# Mutating a nanobody against a Chloroflexota nucleotidyltransferase domain protein

The starting design was a nanobody (VHH) modelled against a nucleotidyltransferase domain-containing protein from Chloroflexota. All structures and effects described here came from computation, not from experiment.

Target sequence: MPSNTPKPSSHSVVIKSIDRARIEQAVEQYVARLRSEHPQIERVIWFGSWVNGLPSPGSDVDLCLIVSATDKPPRERVADFLPVGFPVGIDLFVYTREEFARLQEAHPGWHASIIAGREL

Starting nanobody: QVQLVESGGGLVQAGGSLRLSCAASGSIDSIVTLGWYRQAPGKQREVVATSLLPYVKYYADSVKGRFTISRDNDKNTVDLQMNNLKPEDTADYYCRAMVVDEGGGYGTYWGQGTQVTVSS

This is the structural model for those sequences.
């Protein structure tokens, strides 16, 4: 009789592999384009599951952009920065330097989650 | 708080069309984006399409040219017209809102989802 021990199914969740290197390259290329096109960008912080967790293949990239100035209210800023053809979804959070400083007091948990990220 | 209610899911044959609708209510003035995500059985949730204001839209590569997102800020709805449906479009479809408050905090709200099944 052949072996009666079925293989453990430890690899059953690797139907769609996470290509971390591809996502990191896409983010780096996109941020390089953002900075070249938008000199008002002072800081770019990549945070969320891709940086400090185990992302799933479809997880959104979370980016915080800190800009020197803007003439737009928060809800209208994101459109200027959205990519075309990015491999996963992107959530963008755009603050002026002053707004980000005040964010620490107004929303300390949210602020903490952003600063735990990776400067790009 | 924002509440999202999806409708329009169902069973459709490959090559067919279906229209999903999502109605937003509550603190709707703070909404930055409205969008559609999907989750197929055994897979992670992924972006399908998002709308930032009525004229700024993002589509995943897998649905470009087949799906059209439309946002009506007067009705606070976001619809997804799905044409030339394929079996791989079978999933639970979720409406998502990203909001910003006066203090600069961002939040995310999800609907309960609507099932789309595309038979071959």

Numbering runs sequentially along each chain, without an antibody scheme.

The nanobody's CDR3 lay along a target strand. Arg96 formed a salt bridge with target Asp91, Met98 rested on Asp91 and Phe93, and Tyr106 met Phe93, Tyr95 and Trp110. In CDR2, Leu52 covered the target's hydrophobic Val78, Ala79 and Leu82. CDR1 reached target Arg75, and framework Tyr37 hydrogen-bonded to target Asp60.

## D29F/L52I

D29F/L52I was a predicted loss for binding. Binder Asp29 had made a backbone hydrogen bond to target Arg75, and Leu52 had sat on the Val78 patch. The mutant could not be placed reliably. Isoleucine branches closer to the backbone than leucine and may have fitted poorly, but either mutation could have been responsible.

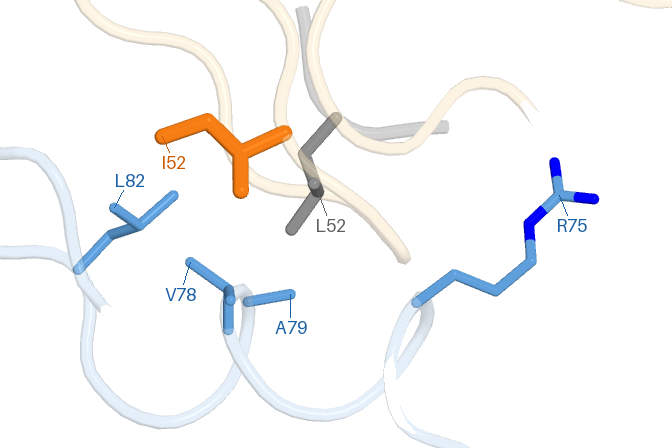
L52I laid onto the earlier pose near target Arg75, Val78, Ala79 and Leu82, with the old side chain gray, the new one orange and target residues blue. Here and below, any dashes link polar atoms that lie close in one sampled model; the discussion ignores those that don't recur across predictions.

## Y58R/G104D

Y58R/G104D, placed in the starting design, shifted predicted binding unfavorably. Binder Tyr58 had hydrogen-bonded to the backbone of target Phe86, and the Gly104 backbone to target Tyr95. No dependable pose emerged, perhaps because both mutations brought charge to fairly hydrophobic surroundings.

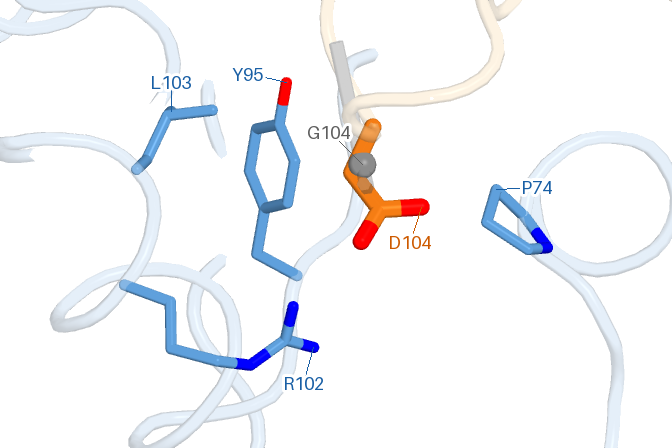
G104D with target Pro74, Tyr95, Arg102 and Leu103.

## L53F/Y106F

Swapped into the starting design, L53F/Y106F impaired modelled binding. Binder Leu53 had only grazed target Arg75, while Tyr106 had lain against a cluster of target aromatics. Phenylalanine kept that ring but lacked the hydroxyl. With the resulting pose uncertain, this loss could not be separated from the added bulk at 53.

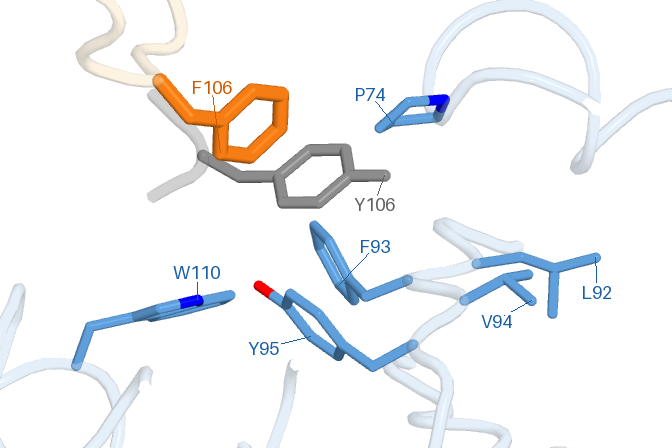
Y106F laid onto the earlier pose beside target Phe93, Val94, Tyr95 and Trp110.

## Y58R/G105S

The binder with Y58R/G105S was predicted to underperform the starting design by a wide margin, and it found no convincing placement. Gly105 had made a backbone hydrogen bond to target His107. This was another setback involving arginine at binder position 58, suggesting a poor match there, though it was never tested alone.

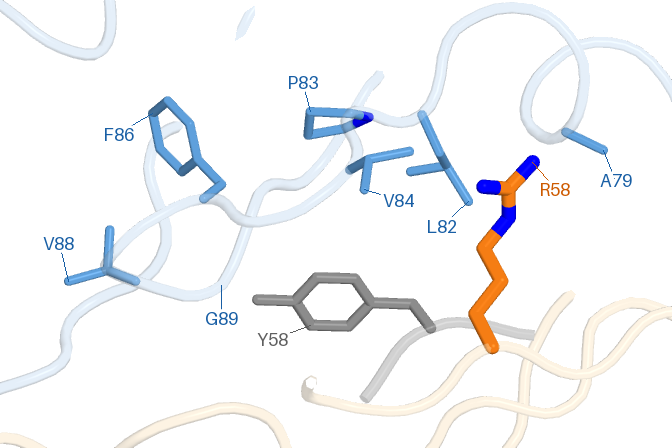
Y58R with target Leu82, Pro83, Phe86, Val88 and Gly89.

## S30F/P54T

S30F/P54T was a predicted gain for binding and became the best design so far. Binder Ser30 had lacked a steady contact, but Phe30 lay against target Arg75, whose long, flat-tipped side chain suits an aromatic ring. Position 54 made no lasting contact before or after, although removing proline may have loosened CDR2.

The pose also shifted. Binder Thr33 gained a hydrogen bond to target Asp91, and Leu53 settled onto Val78 and Ala79. Binder Asp29 and Val32 let go of Arg75, and Leu52 left Ala79. The gain may have reflected this whole rearrangement.

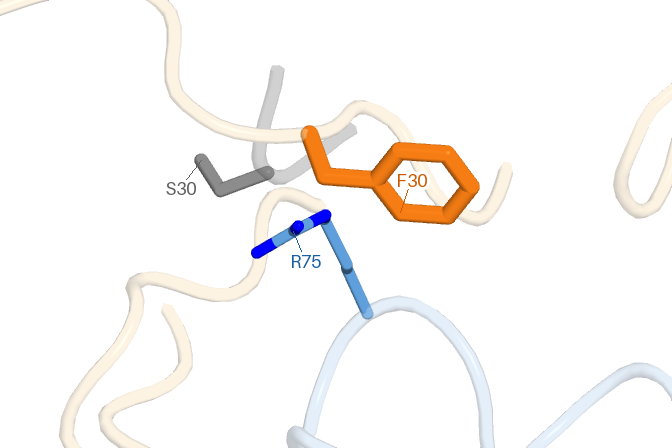
S30F beside target Arg75, with the old binder laid onto the new pose.

## L52H/G103N

Placed in the best design so far, L52H/G103N shifted computed binding sharply for the worse and left the pose unresolved. Binder Gly103 had had no steady partner, whereas Leu52 had touched target Val78 and Leu82. A polar histidine on that greasy patch seemed the likelier problem.

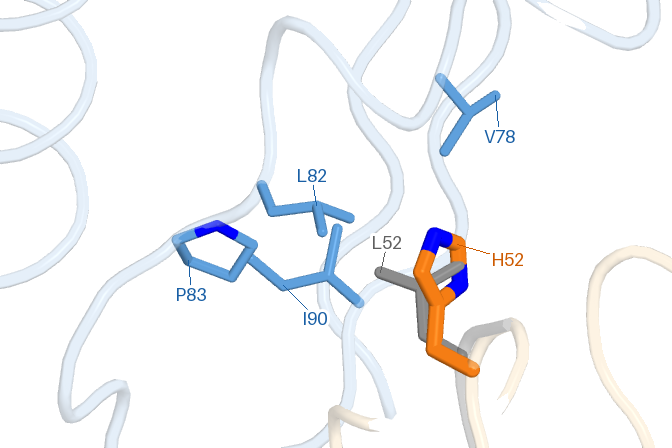
L52H laid onto the earlier pose near target Val78, Leu82, Pro83 and Ile90.

## F30S/Y106T

Swapping in F30S/Y106T severely impaired predicted binding. It removed the binder's ring from target Arg75 and also replaced Tyr106, which in the shifted pose lay on target Phe93 and Tyr95 and hydrogen-bonded to the Val94 backbone. Small polar side chains probably could not cover either surface, and no trustworthy complex was obtained.

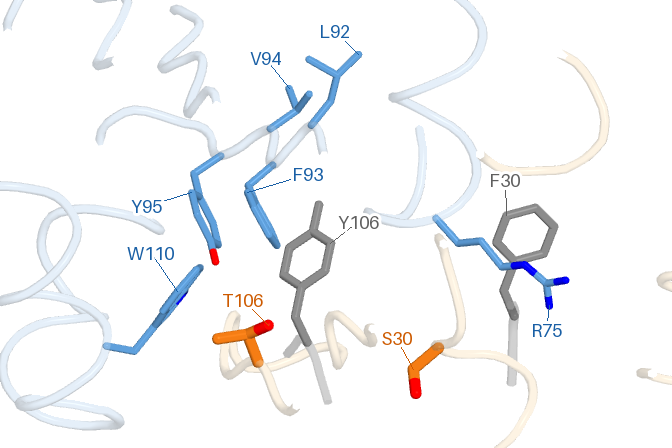
Y106T and F30S with target Arg75, Phe93, Val94, Tyr95 and Trp110.

## E102Y/Y106R

The binder with E102Y/Y106R fell far short of the best design so far in modelled binding, with no well-defined pose. Its Glu102 had merely brushed target Pro74 and Arg75, so losing Tyr106 looked more costly. Arginine offers length and hydrogen bonding, but perhaps not the shape those target aromatics needed.

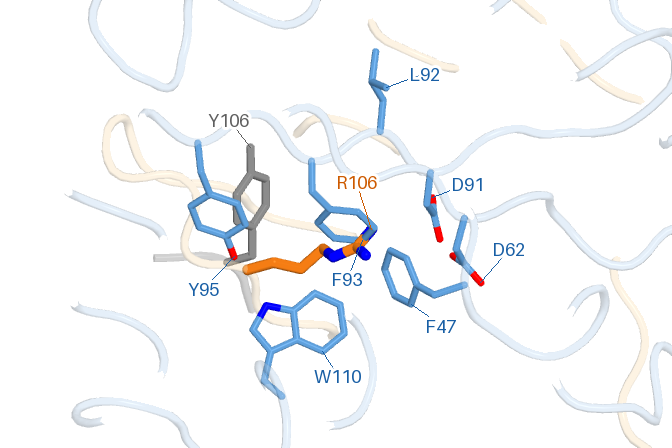
Y106R laid onto the earlier pose near target Asp91, Phe93, Tyr95 and Trp110.

## G104A/G105I

G104A/G105I was a large predicted gain, and both mutations were carried forward. Binder Gly104 had only skimmed target Pro74 and Tyr95, while Ala104 nestled against both and Glu99. Gly105 had lacked a steady contact since the pose shifted, but Ile105 leaned on target His107. The nonpolar side chains probably filled empty space and may have stiffened CDR3, though their separate shares remained unknown.

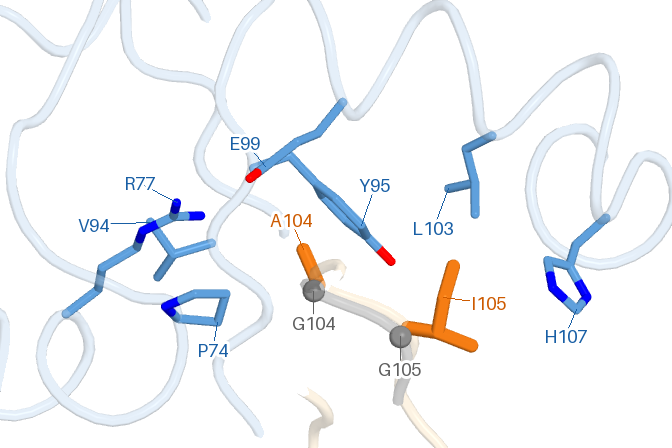
G104A and G105I with target Pro74, Tyr95, Glu99, Leu103 and His107.

## Y58F/G103D

In the best design so far, Y58F/G103D left predicted binding about where it was and was not kept. Binder Tyr58 by now rested on target Pro87, Val88 and Gly89, and phenylalanine did the same, suggesting that the hydroxyl was dispensable. Binder Asp103 held no steady contact where glycine had grazed target Pro74.

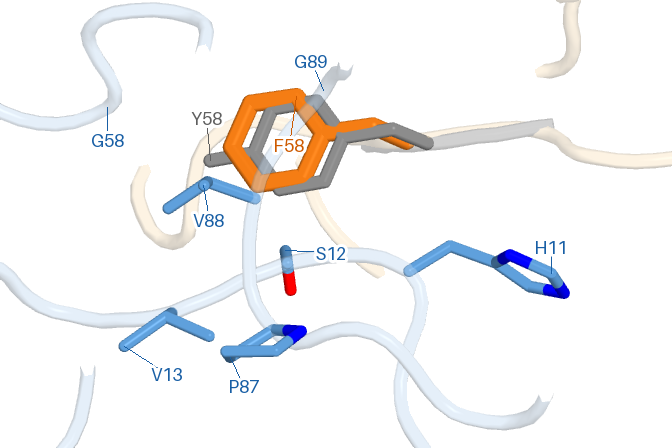
Y58F with target Gly58, Pro87, Val88 and Gly89.

## V32Q/Y58F

Swapping in V32Q/Y58F did not appreciably alter computed binding, so it too was set aside. Binder Phe58 again preserved the loop contacts. Gln32 kept valine's contact with target Val78 and added a hydrogen bond to the Leu92 backbone. However, binder Leu52 lost Val78 and Ala104 lost Glu99, which may have offset the new bond.

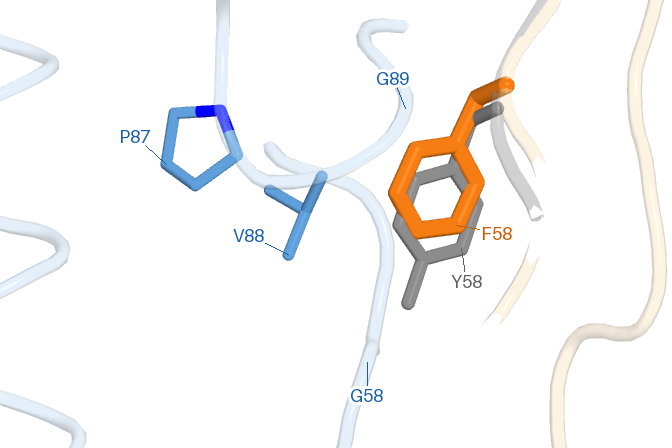
Y58F beside target Pro87, Val88 and Gly89.

## L52I/Y106L

The binder with L52I/Y106L was expected to bind far less well than the best design so far, and could not be positioned with any certainty. Both replacements stayed hydrophobic. Still, Ile52 changed the shape that had met target Val78 and Leu82, and Leu106 offered neither a ring for Phe93 and Tyr95 nor a hydroxyl for Val94. Hydrophobicity alone was apparently not enough.

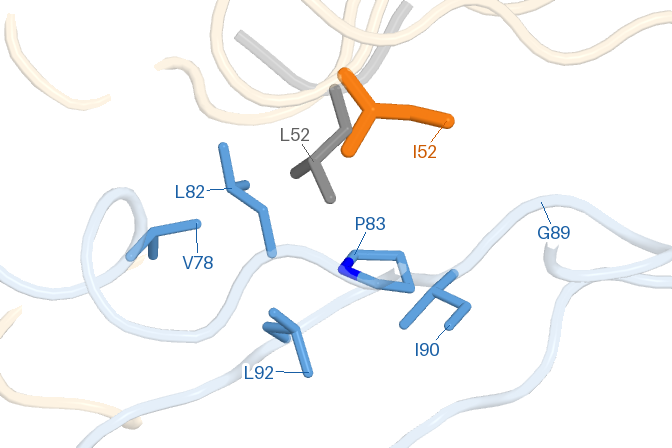
L52I laid onto the earlier pose near target Val78, Leu82, Ile90 and Leu92.

## L52F/A104S

L52F/A104S was a large predicted loss, with no credible pose. Phenylalanine may have been too bulky for the binder's spot on target Val78 and Leu82, while serine added a hydroxyl where Ala104 had fitted against target Pro74, Tyr95 and Glu99. Every replacement of Leu52 had fared badly, always alongside another mutation.

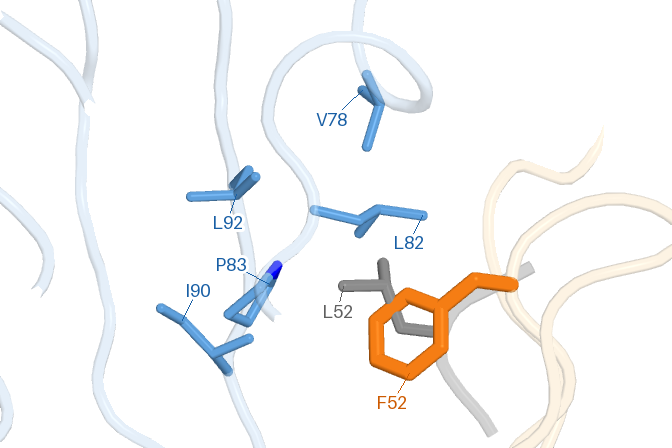
L52F with target Val78, Leu82, Pro83, Ile90 and Leu92.

## M98L/G103D

Placed in the best design so far, M98L/G103D shifted predicted binding favorably, and both mutations were kept. Binder Leu98 touched target Asp91 and Phe93 just as methionine had, and Asp103 found no steady partner, so the contacts did not explain the gain. G103D had appeared earlier in a neutral pair, hinting that the less flexible leucine helped, but neither was tested alone.

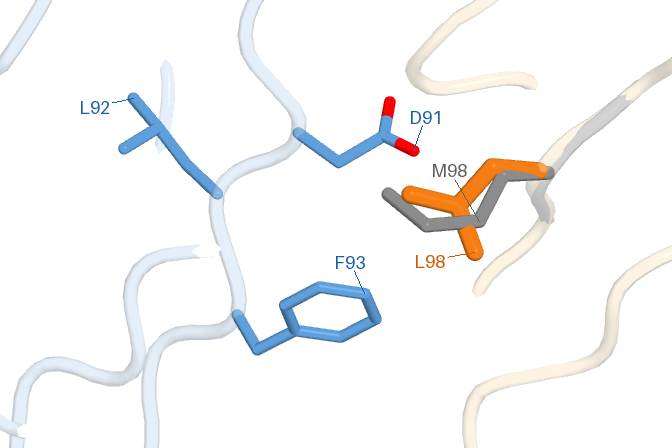
M98L with target Asp91, Leu92 and Phe93.

## F30T/E102L

Swapped into the new best design, F30T/E102L impaired modelled binding. Binder Thr30 scarcely reached target Arg75, and Leu102 only brushed Pro73 and Pro74, much as glutamate had brushed Pro74. Binder Ile31 and Val100 picked up contacts with Arg75, but Thr33 lost its hydrogen bond to target Asp91. Binder Arg71 also came close to Arg75, a pairing of like charges that may have added to the cost.

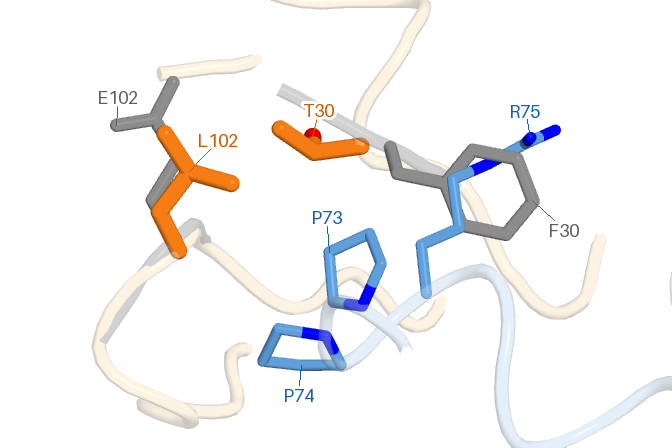
E102L and F30T with target Pro73, Pro74 and Arg75.

## Y58M/L98M

The binder with Y58M/L98M was predicted to underperform the best design so far. Its Met58 kept target Val88 and Gly89 but traded Pro87 for Ile90, while Met98 touched the same residues as leucine. Losing the ring against the proline, undoing M98L, or both could have accounted for the decline.

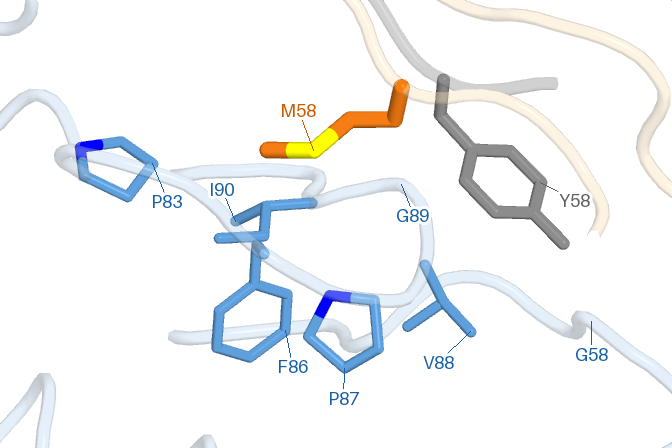
Y58M with target Pro87, Val88, Gly89 and Ile90.

## The final design

The best design overall carried S30F/P54T/M98L/G103D/G104A/G105I. It was predicted to bind far better than the start, with a confidently modelled interface.

Final nanobody: QVQLVESGGGLVQAGGSLRLSCAASGSIDFIVTLGWYRQAPGKQREVVATSLLTYVKYYADSVKGRFTISRDNDKNTVDLQMNNLKPEDTADYYCRALVVDEDAIYGTYWGQGTQVTVSS

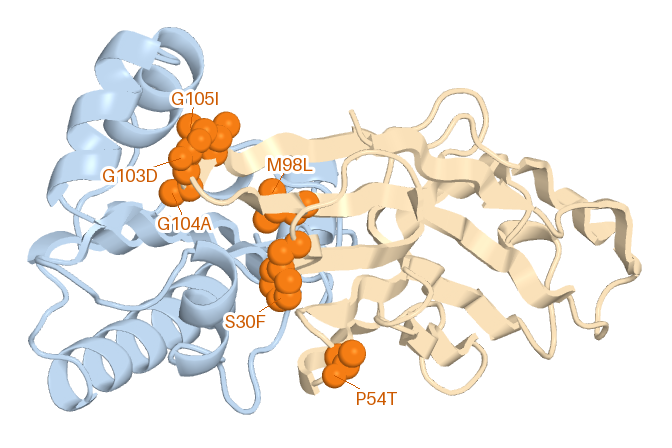
The final complex, with the target pale blue, the binder pale orange and side chains that differ from the start as orange spheres.

## What this target wants

Along the target strand from Asp91 to Tyr95, the predictions favored a mix of polar anchors and close packing. Binder Arg96 and Thr33 paired with Asp91, leucine at 98 lay on Asp91 and Phe93, and tyrosine at 106 supplied both a ring and a hydrogen bond to the Val94 backbone. Nearby, they favored nonpolar side chains over glycines, with alanine at 104 against target Pro74 and Tyr95 and isoleucine at 105 against His107.

On the target's hydrophobic Val78 to Pro83 stretch, the best design held binder Leu52 and Leu53, supported by Val32, Tyr55 and Val56. Aromatic rings were favored at binder position 30, against target Arg75, and at 58, where tyrosine and phenylalanine both suited the Pro87 loop. Framework Tyr37 retained its hydrogen bond to target Asp60.

The predictions argued against replacing binder Leu52 or Tyr106, even conservatively, as well as against shrinking Phe30, putting arginine or methionine at 58, or making 104 polar. Because every mutation was tested as part of a pair, these preferences remain inferences.